User: The target is the cell division protein BolA from Gammaproteobacteria.

Target sequence: MNLEEIRQILDTAFPDGKVELEADGDRLTLALVSDRFEGLNRVKRQQLVYSPLKDMISSGAVHAVTMSTITPQEAES

Starting minibinder: SDWKEMFKLLFKKLVPGDEKMLKKLTKIVDKMPDDPADDLELFYKKVKELIKIVKKVKKKKPKKKKVADIILSVLKNYKGDAPKDLADQ

Co-folded model of the target and the binder:
């Protein structure tokens, strides 16, 4: 699993975002803090993260993904 | 939408050459609301249908286990917002 490639994709898709990634074998844990999540429910936030990763997920380069998708305000609480 | 396209790419890998099953899976995804907030009940109903079908394919096609597990992983992440009964899947 290429975490640097995933980070670059997410940094491009979320230029205001703060990205933390951790790999455990085939599993990816990601935490993304971005203003783009404001007003969105959890499923919609997850869809925004899956969209730029679509090719990596569909090719099998990324297997299982656990994600935290919060706004900067939520992160400070 | 990009998330629907992701599933369609995965379905082609899950059931290559099975046009009937590919059409069935694609139709289920196409019926899902683009924004789950527009019809959350319908969204999770279709998520549950997809989980059942993909699990059956996984049992019948052990060589497709990796693709099936990718699909199931995404669907399970969505269930984190699901009503209690949907969380059992």
């Amino acid at each position: 699993m290429n975490l640097e490639e995933i980070r670059q994709i997410l940094d491009t898709a979320f230029p205001d975002g703060k990205v933390e990634l951790e790999a455990d074998g085939d599993r990816l844990t990601l935490a993304l803090v971005s203003d783009r999540f404001e007003g969105l429910n959890r499923v919609k936030r997850q869809q925004l993260v899956y969209s730029p990763l679509k090719d990596m997920i569909s090719s099998g380069a990324v297997h299982a993904v656990t994600m935290s998708t919060i706004t900067p305000q939520e992160a400070e609480s | 939408s990009d998330w629907k396209e992701m599933f369609k790419l995965l379905f082609k890998k899950l059931v290559p050459g099975d046009e009937k099953m590919l059409k069935k899976l694609t139709k289920i995804v196409d019926k899902m609301p683009d924004d789950p907030a527009d019809d959350l009940e319908l969204f999770y109903k279709k998520v549950k249908e997809l989980i059942k079908i993909v699990k059956k394919v996984k049992k019948k096609k052990p060589k497709k286990k990796k693709v099936a597990d990718i699909i199931l992983s995404v669907l399970k992440n969505y269930k984190g917002d699901a009503p209690k009964d949907l969380a059992d899947q």

Model: All structures and effects discussed here are computed predictions, not measurements.

User: Is binding predicted to be better after P36H in the binder?

Model: No, it's worse. Pro36, in a binder loop, rests against the target's Val43 and Gln47. Histidine yields no reliable pose, perhaps because it is bulkier and lacks proline's hold on the backbone.

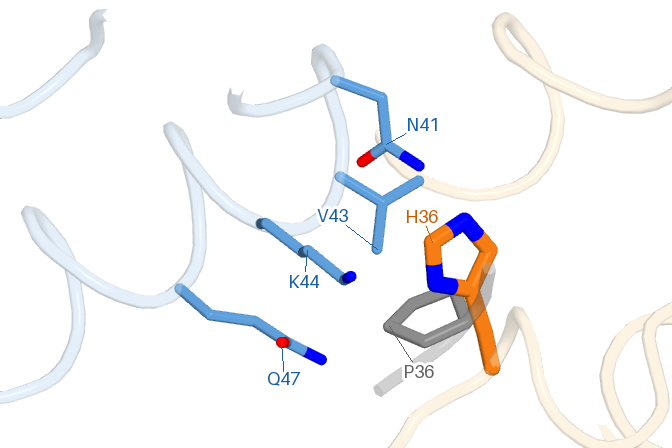
P36H, with the old side chain gray, the new one orange, and target residues Asn41, Val43, Lys44 and Gln47 blue. In every panel, a dashed line is a polar contact in that particular model; the discussion ignores those that don't recur across predictions.

User: How would you classify the predicted effect of Y44V/K66H/I70Q on affinity?

Model: Detrimental. The binder's Ile70 packs against target His63, while its Tyr44 and Lys66 only graze target Val43 and His63, respectively. The variant cannot be placed confidently. Losing isoleucine's nonpolar surface may matter, but no swap is isolated.

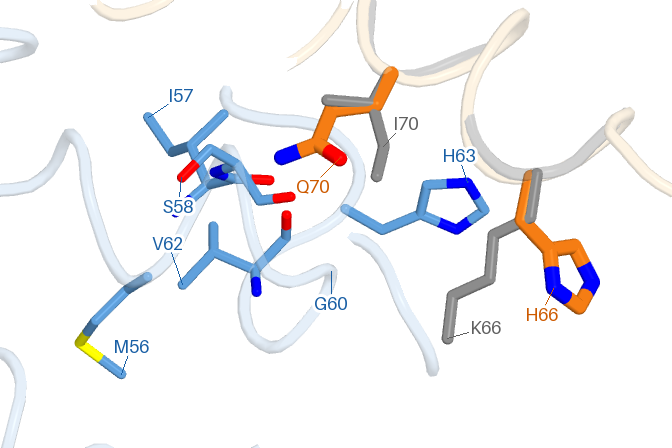
I70Q and K66H, overlaid on the parent's pose, near target Val62 and His63.

User: Is modelled binding preserved, improved or reduced following K13Y/F43L/V74T?

Model: Reduced. The binder's Lys13 hydrogen-bonds to the backbone of target Ser58, and its Phe43 and Val74 sit against target Val43 and Tyr50, respectively. With no dependable pose for the variant, disturbing any of these could be responsible.

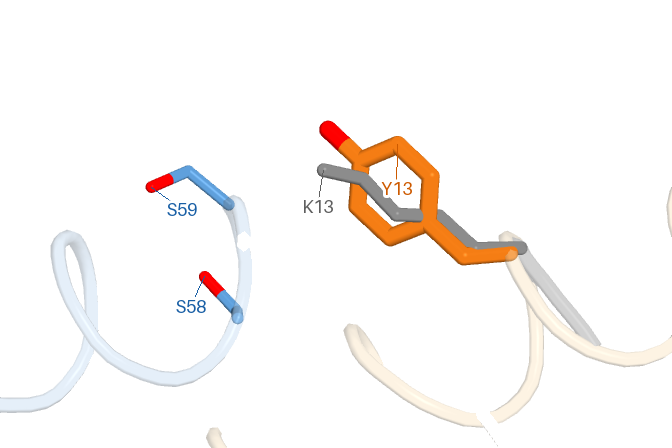
K13Y, overlaid on the parent's pose, near target Ser58 and Ser59.

User: Does S73N leave predicted binding unchanged?

Model: No, it goes up. Ser73, in the binder's fourth helix, lies against target Ala64. Asparagine keeps that contact and adds a hydrogen bond to the backbone of target Val65. Its longer amide side chain seems well suited to reaching that strand. This variant becomes the parent.

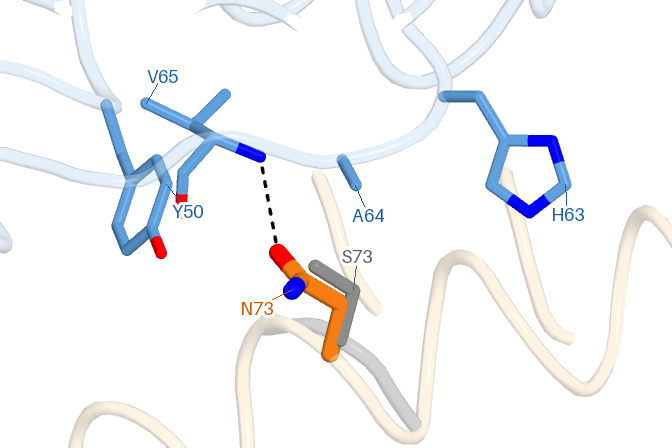
S73N beside target Ala64 and Val65.

User: Does E5Y undermine the parent's predicted binding?

Model: Yes, badly. Glu5, in the binder's first helix, forms a salt bridge with target Lys54 in the starting design, though it only brushes it in the parent. Tyrosine leaves the pose uncertain, so the nearby negative charge may still help.

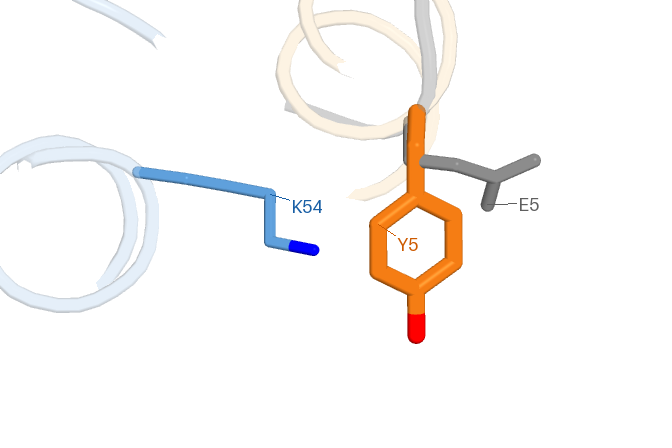
E5Y, overlaid on the parent's pose, near target Lys54.

User: Is binding expected to be better after P36V/Y78H?

Model: No, it's far worse, with no reliable pose. The binder's Pro36 and Tyr78 both contact target Val43 and Gln47, and Tyr78 also covers target Gln46 and Tyr50. Altering both plausibly disrupts this shared patch, though their separate effects are unknown.

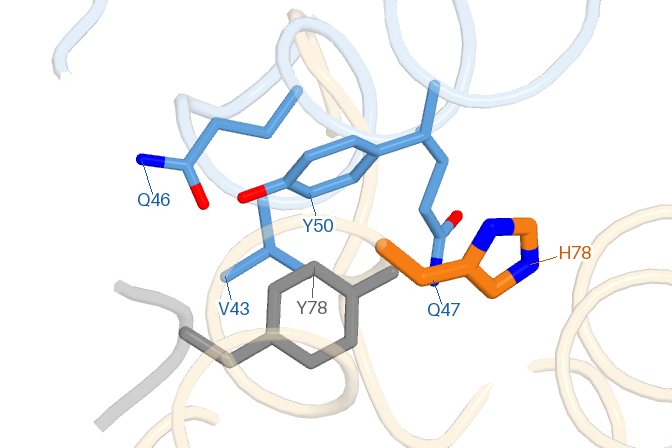
Y78H, overlaid on the parent's pose, among target Val43, Gln46, Gln47 and Tyr50.

User: Is Y78E alone predicted to be enhancing, neutral or detrimental?

Model: Strongly detrimental. No convincing complex emerges. Glutamate probably cannot replace the broad ring packed along the target's helix, and burying its charge would be costly.

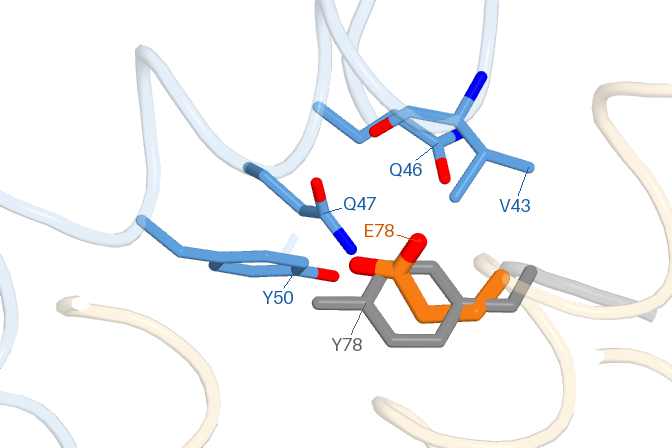
Y78E, overlaid on the parent's pose, among target Val43, Gln46, Gln47 and Tyr50.

User: Does M6I preserve, improve or reduce computed binding?

Model: It reduces it sharply. Met6, in the binder's first helix, nestles against target Tyr50, Lys54 and Ile57. Isoleucine is also hydrophobic, yet gives no trustworthy pose. The site may need methionine's flexible, unbranched shape.

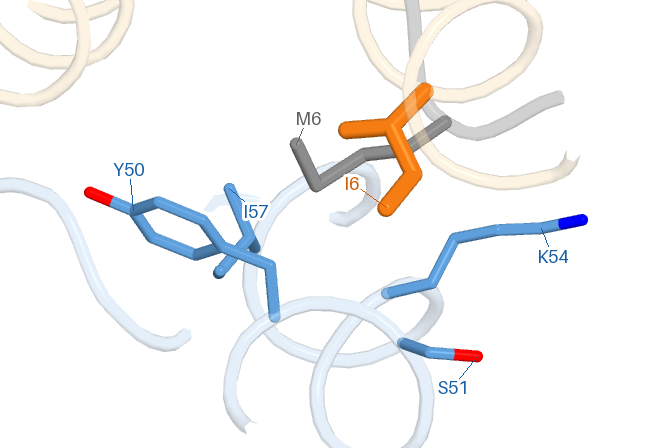
M6I near target Tyr50, Lys54 and Ile57.

User: Does predicted binding stay the same with N73L?

Model: No, it falls steeply, and the pose becomes uncertain. Leucine is about asparagine's size but cannot hydrogen-bond to the backbone of target Val65. Since serine also lacks that bond and still docks, a bulky nonpolar group may itself fit poorly here.

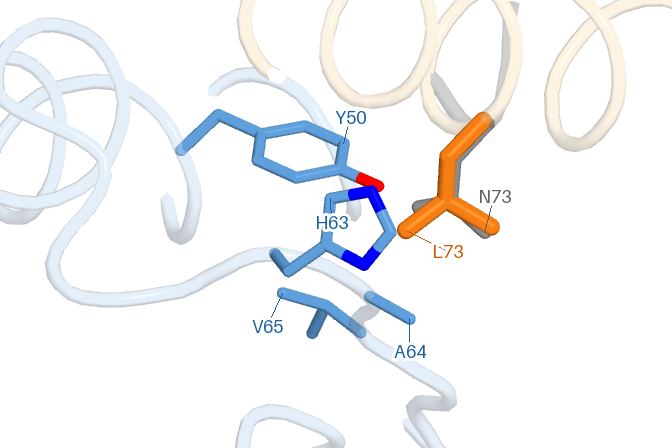
N73L beside target Ala64 and Val65.

User: Does D35E undercut the parent in the predictions?

Model: Yes, severely. Asp35, in the binder's loop, only skims target Asn41 and Lys44. Glutamate keeps the charge and adds a little length, yet no confident placement remains. These light contacts don't explain so large a loss.

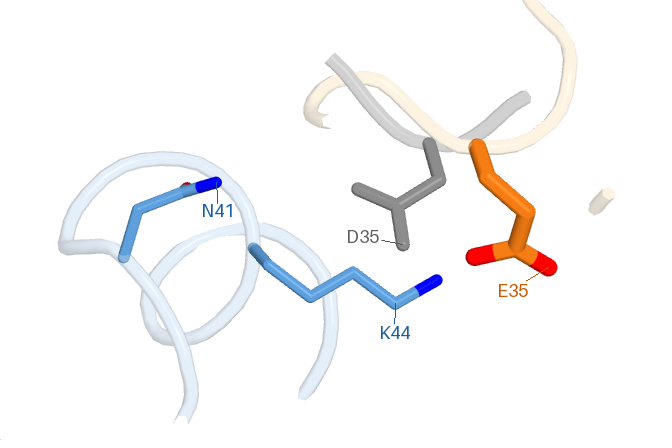
D35E, overlaid on the parent's pose, near target Asn41 and Lys44.

User: Is modelled binding better after A37L?

Model: No, much worse. Ala37, in the same binder loop, makes only glancing contact with target Asn41. Leucine gives no dependable pose, possibly because it crowds the loop.

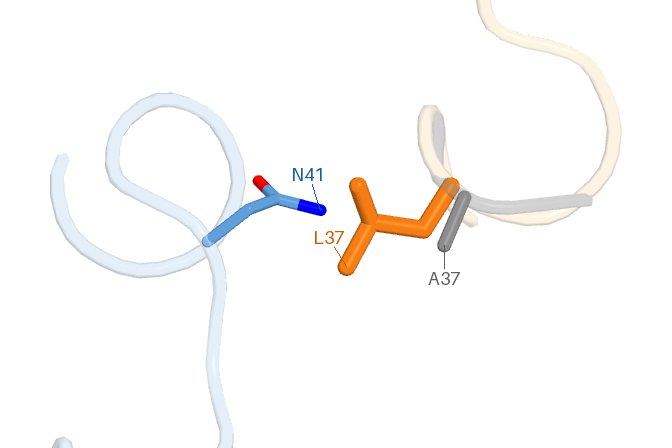
A37L, overlaid on the parent's pose, near target Asn41.

User: How would you classify the expected effect of D30E/K84L?

Model: Strongly enhancing. Neither binder position, in the second and fourth helices, touches the target steadily before or after. Elsewhere, the binder's Asp35 gains a hydrogen bond to target Asn41 and packs against target Lys44, while its Pro36 loses contact with target Gln47. The benefit may be indirect, and neither swap can be credited alone. Both go into the new parent.

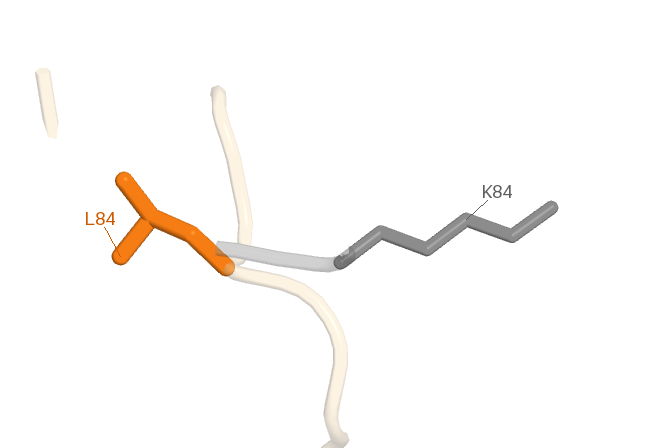
K84L, with no target residue close enough to draw.

User: Is predicted binding preserved, improved or reduced following D34E/K79E?

Model: Roughly preserved. Binder position 34, in the loop, loses a backbone hydrogen bond to target Gln47, while position 79 goes from grazing target Arg42 to hydrogen-bonding with it through the backbone. The changes may offset each other, and the parent stays.

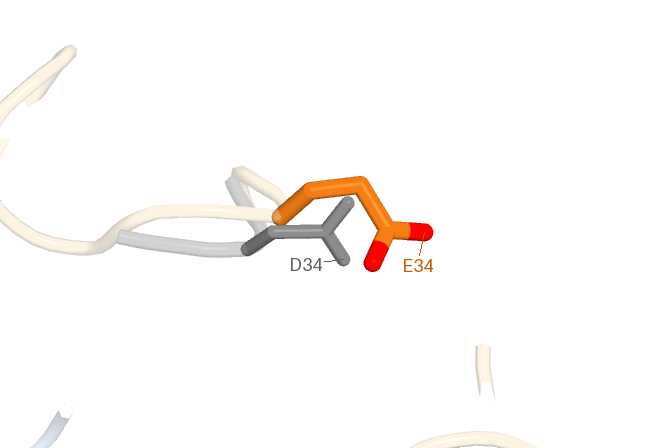
D34E, with no target residue close enough to draw.

User: Does Y78F leave computed binding unchanged?

Model: No, it rises. Phenylalanine keeps tyrosine's packing against target Val43, Gln46, Gln47 and Tyr50, and its backbone hydrogen bond to target Arg42, although the binder's Asp35 stops packing against target Lys44. The ring seems to do the work, and dropping the hydroxyl may avoid burying a polar group. This is now the parent.

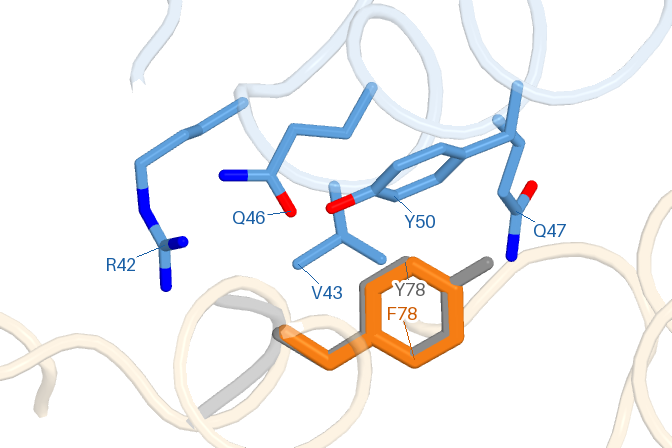
Y78F among target Arg42, Val43, Gln46, Gln47 and Tyr50.

User: Does L9Q/K79E/P83A undermine what the parent is predicted to do well?

Model: No, it builds on it. Gln9, in the binder's first helix, keeps leucine's packing against target Ser58 and adds a hydrogen bond to it. The binder's Glu79 and Ala83 make no steady contact. Its Pro36 gains packing against target Lys44 and Gln47, and its Asp81 against target Arg42, while hydrogen bonds to target Asn41, Arg42 and Gln47 disappear. No single swap earns the credit, and all three are carried forward.

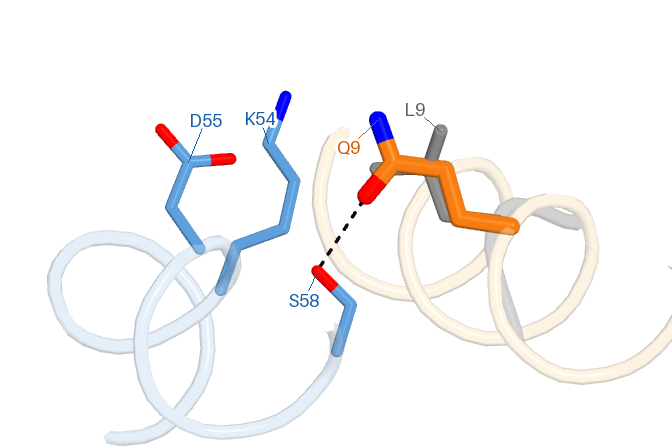
L9Q near target Lys54, Asp55 and Ser58.

User: Is binding predicted to be better after M6Y/I70W?

Model: No, it's far worse. Where the binder's Ile70 meets only target His63, tryptophan spreads over target Tyr50, Ile57 and Val62 through Val65. But the binder's Tyr6 keeps only target Lys54, giving up methionine's contacts with Tyr50 and Ile57. The binder's Asp2 and Leu10 also lose target Ser51 and Ser58, respectively. The bulky rings may displace the first helix, outweighing the added contact.

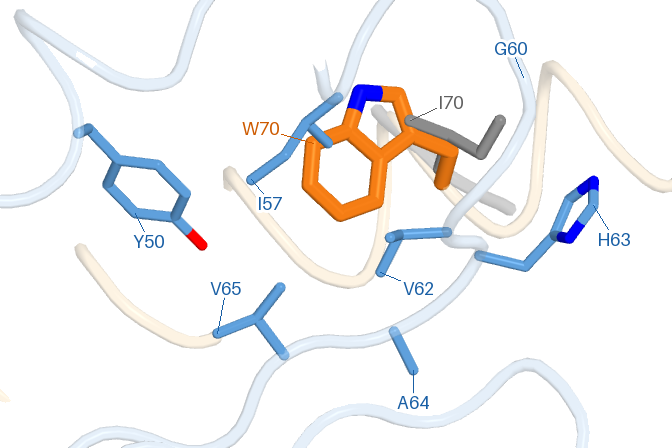
I70W among target Tyr50, Ile57, Val62, His63, Ala64 and Val65.

User: Is T26V/D69N enhancing, neutral or detrimental to modelled affinity?

Model: About neutral, so the parent stays. Binder position 26 has no steady target contact, and position 69 just brushes target His63 with either side chain. The binder's Lys66 stops packing against His63, apparently at little cost.

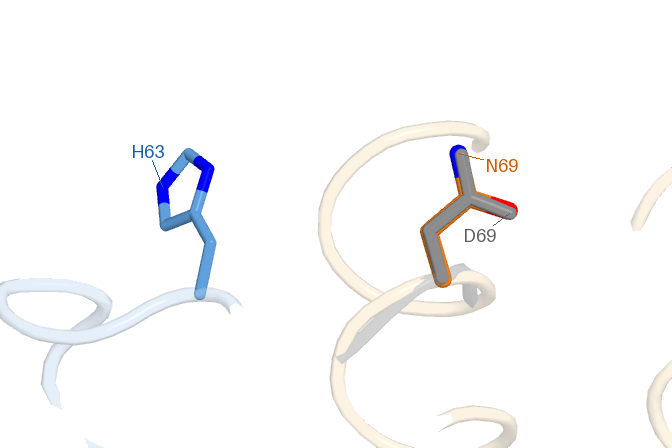
D69N near target His63.

User: Does D34Q/N73K/N77L preserve, improve or reduce expected binding?

Model: It reduces it greatly. The binder's Lys73 loses asparagine's hydrogen bond to the target's Val65 backbone and brings a positive charge near target Arg27. Its Leu77 loses Asn77's hydrogen bonds to target Gln46, Tyr50 and Val65, while position 34 still only grazes target Gln47. Lost polar anchoring and charge repulsion probably both contribute.

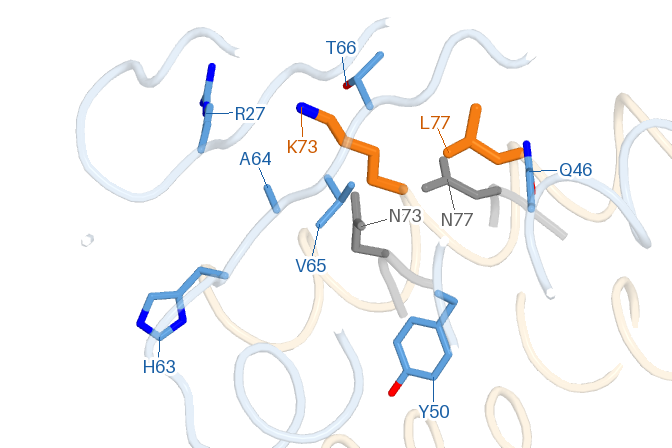
N73K and N77L near target Arg27, Gln46, Tyr50 and Val65.

User: Which design comes out best overall?

Model: The one carrying L9Q/D30E/S73N/Y78F/K79E/P83A/K84L. It has a confidently modelled interface and is predicted to bind far better than the starting design.

Final sequence: SDWKEMFKQLFKKLVPGDEKMLKKLTKIVEKMPDDPADDLELFYKKVKELIKIVKKVKKKKPKKKKVADIILNVLKNFEGDAALDLADQ

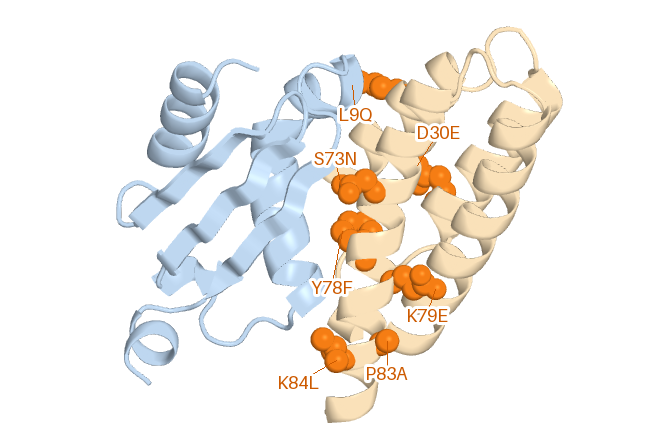
The whole final complex, with the target pale blue, the binder pale orange, and side chains that differ from the start as orange spheres.

User: What does this target want from a binder?

Model: The predictions favor nonpolar packing along the target's helix, edged by hydrogen bonds. On the binder, that means an aromatic ring at 78, with phenylalanine best of those tried, against target Val43, Gln46, Gln47 and Tyr50. It also means flexible Met6 against target Tyr50, Lys54 and Ile57, and compact Pro36 by target Val43. The binder's Phe43, Ile70 and Val74 add packing, though none is tested alone.

The binder's Asn73 and Asn77 supply amides for the target's Val65 backbone, and its Gln9 and Lys13 hydrogen-bond to target Ser58. In the final model, the binder's Asp85 and Asp88 form salt bridges with target Arg42, and its Asp81 and Leu84 pack against that same arginine.

The predictions disfavor larger side chains at binder positions 35 to 37, tyrosine at 5, isoleucine at 6, leucine at 73 and glutamate at 78. Paired bulky rings at 6 and 70 also fare poorly, as does the variant that replaces both asparagines and puts a positive charge near target Arg27.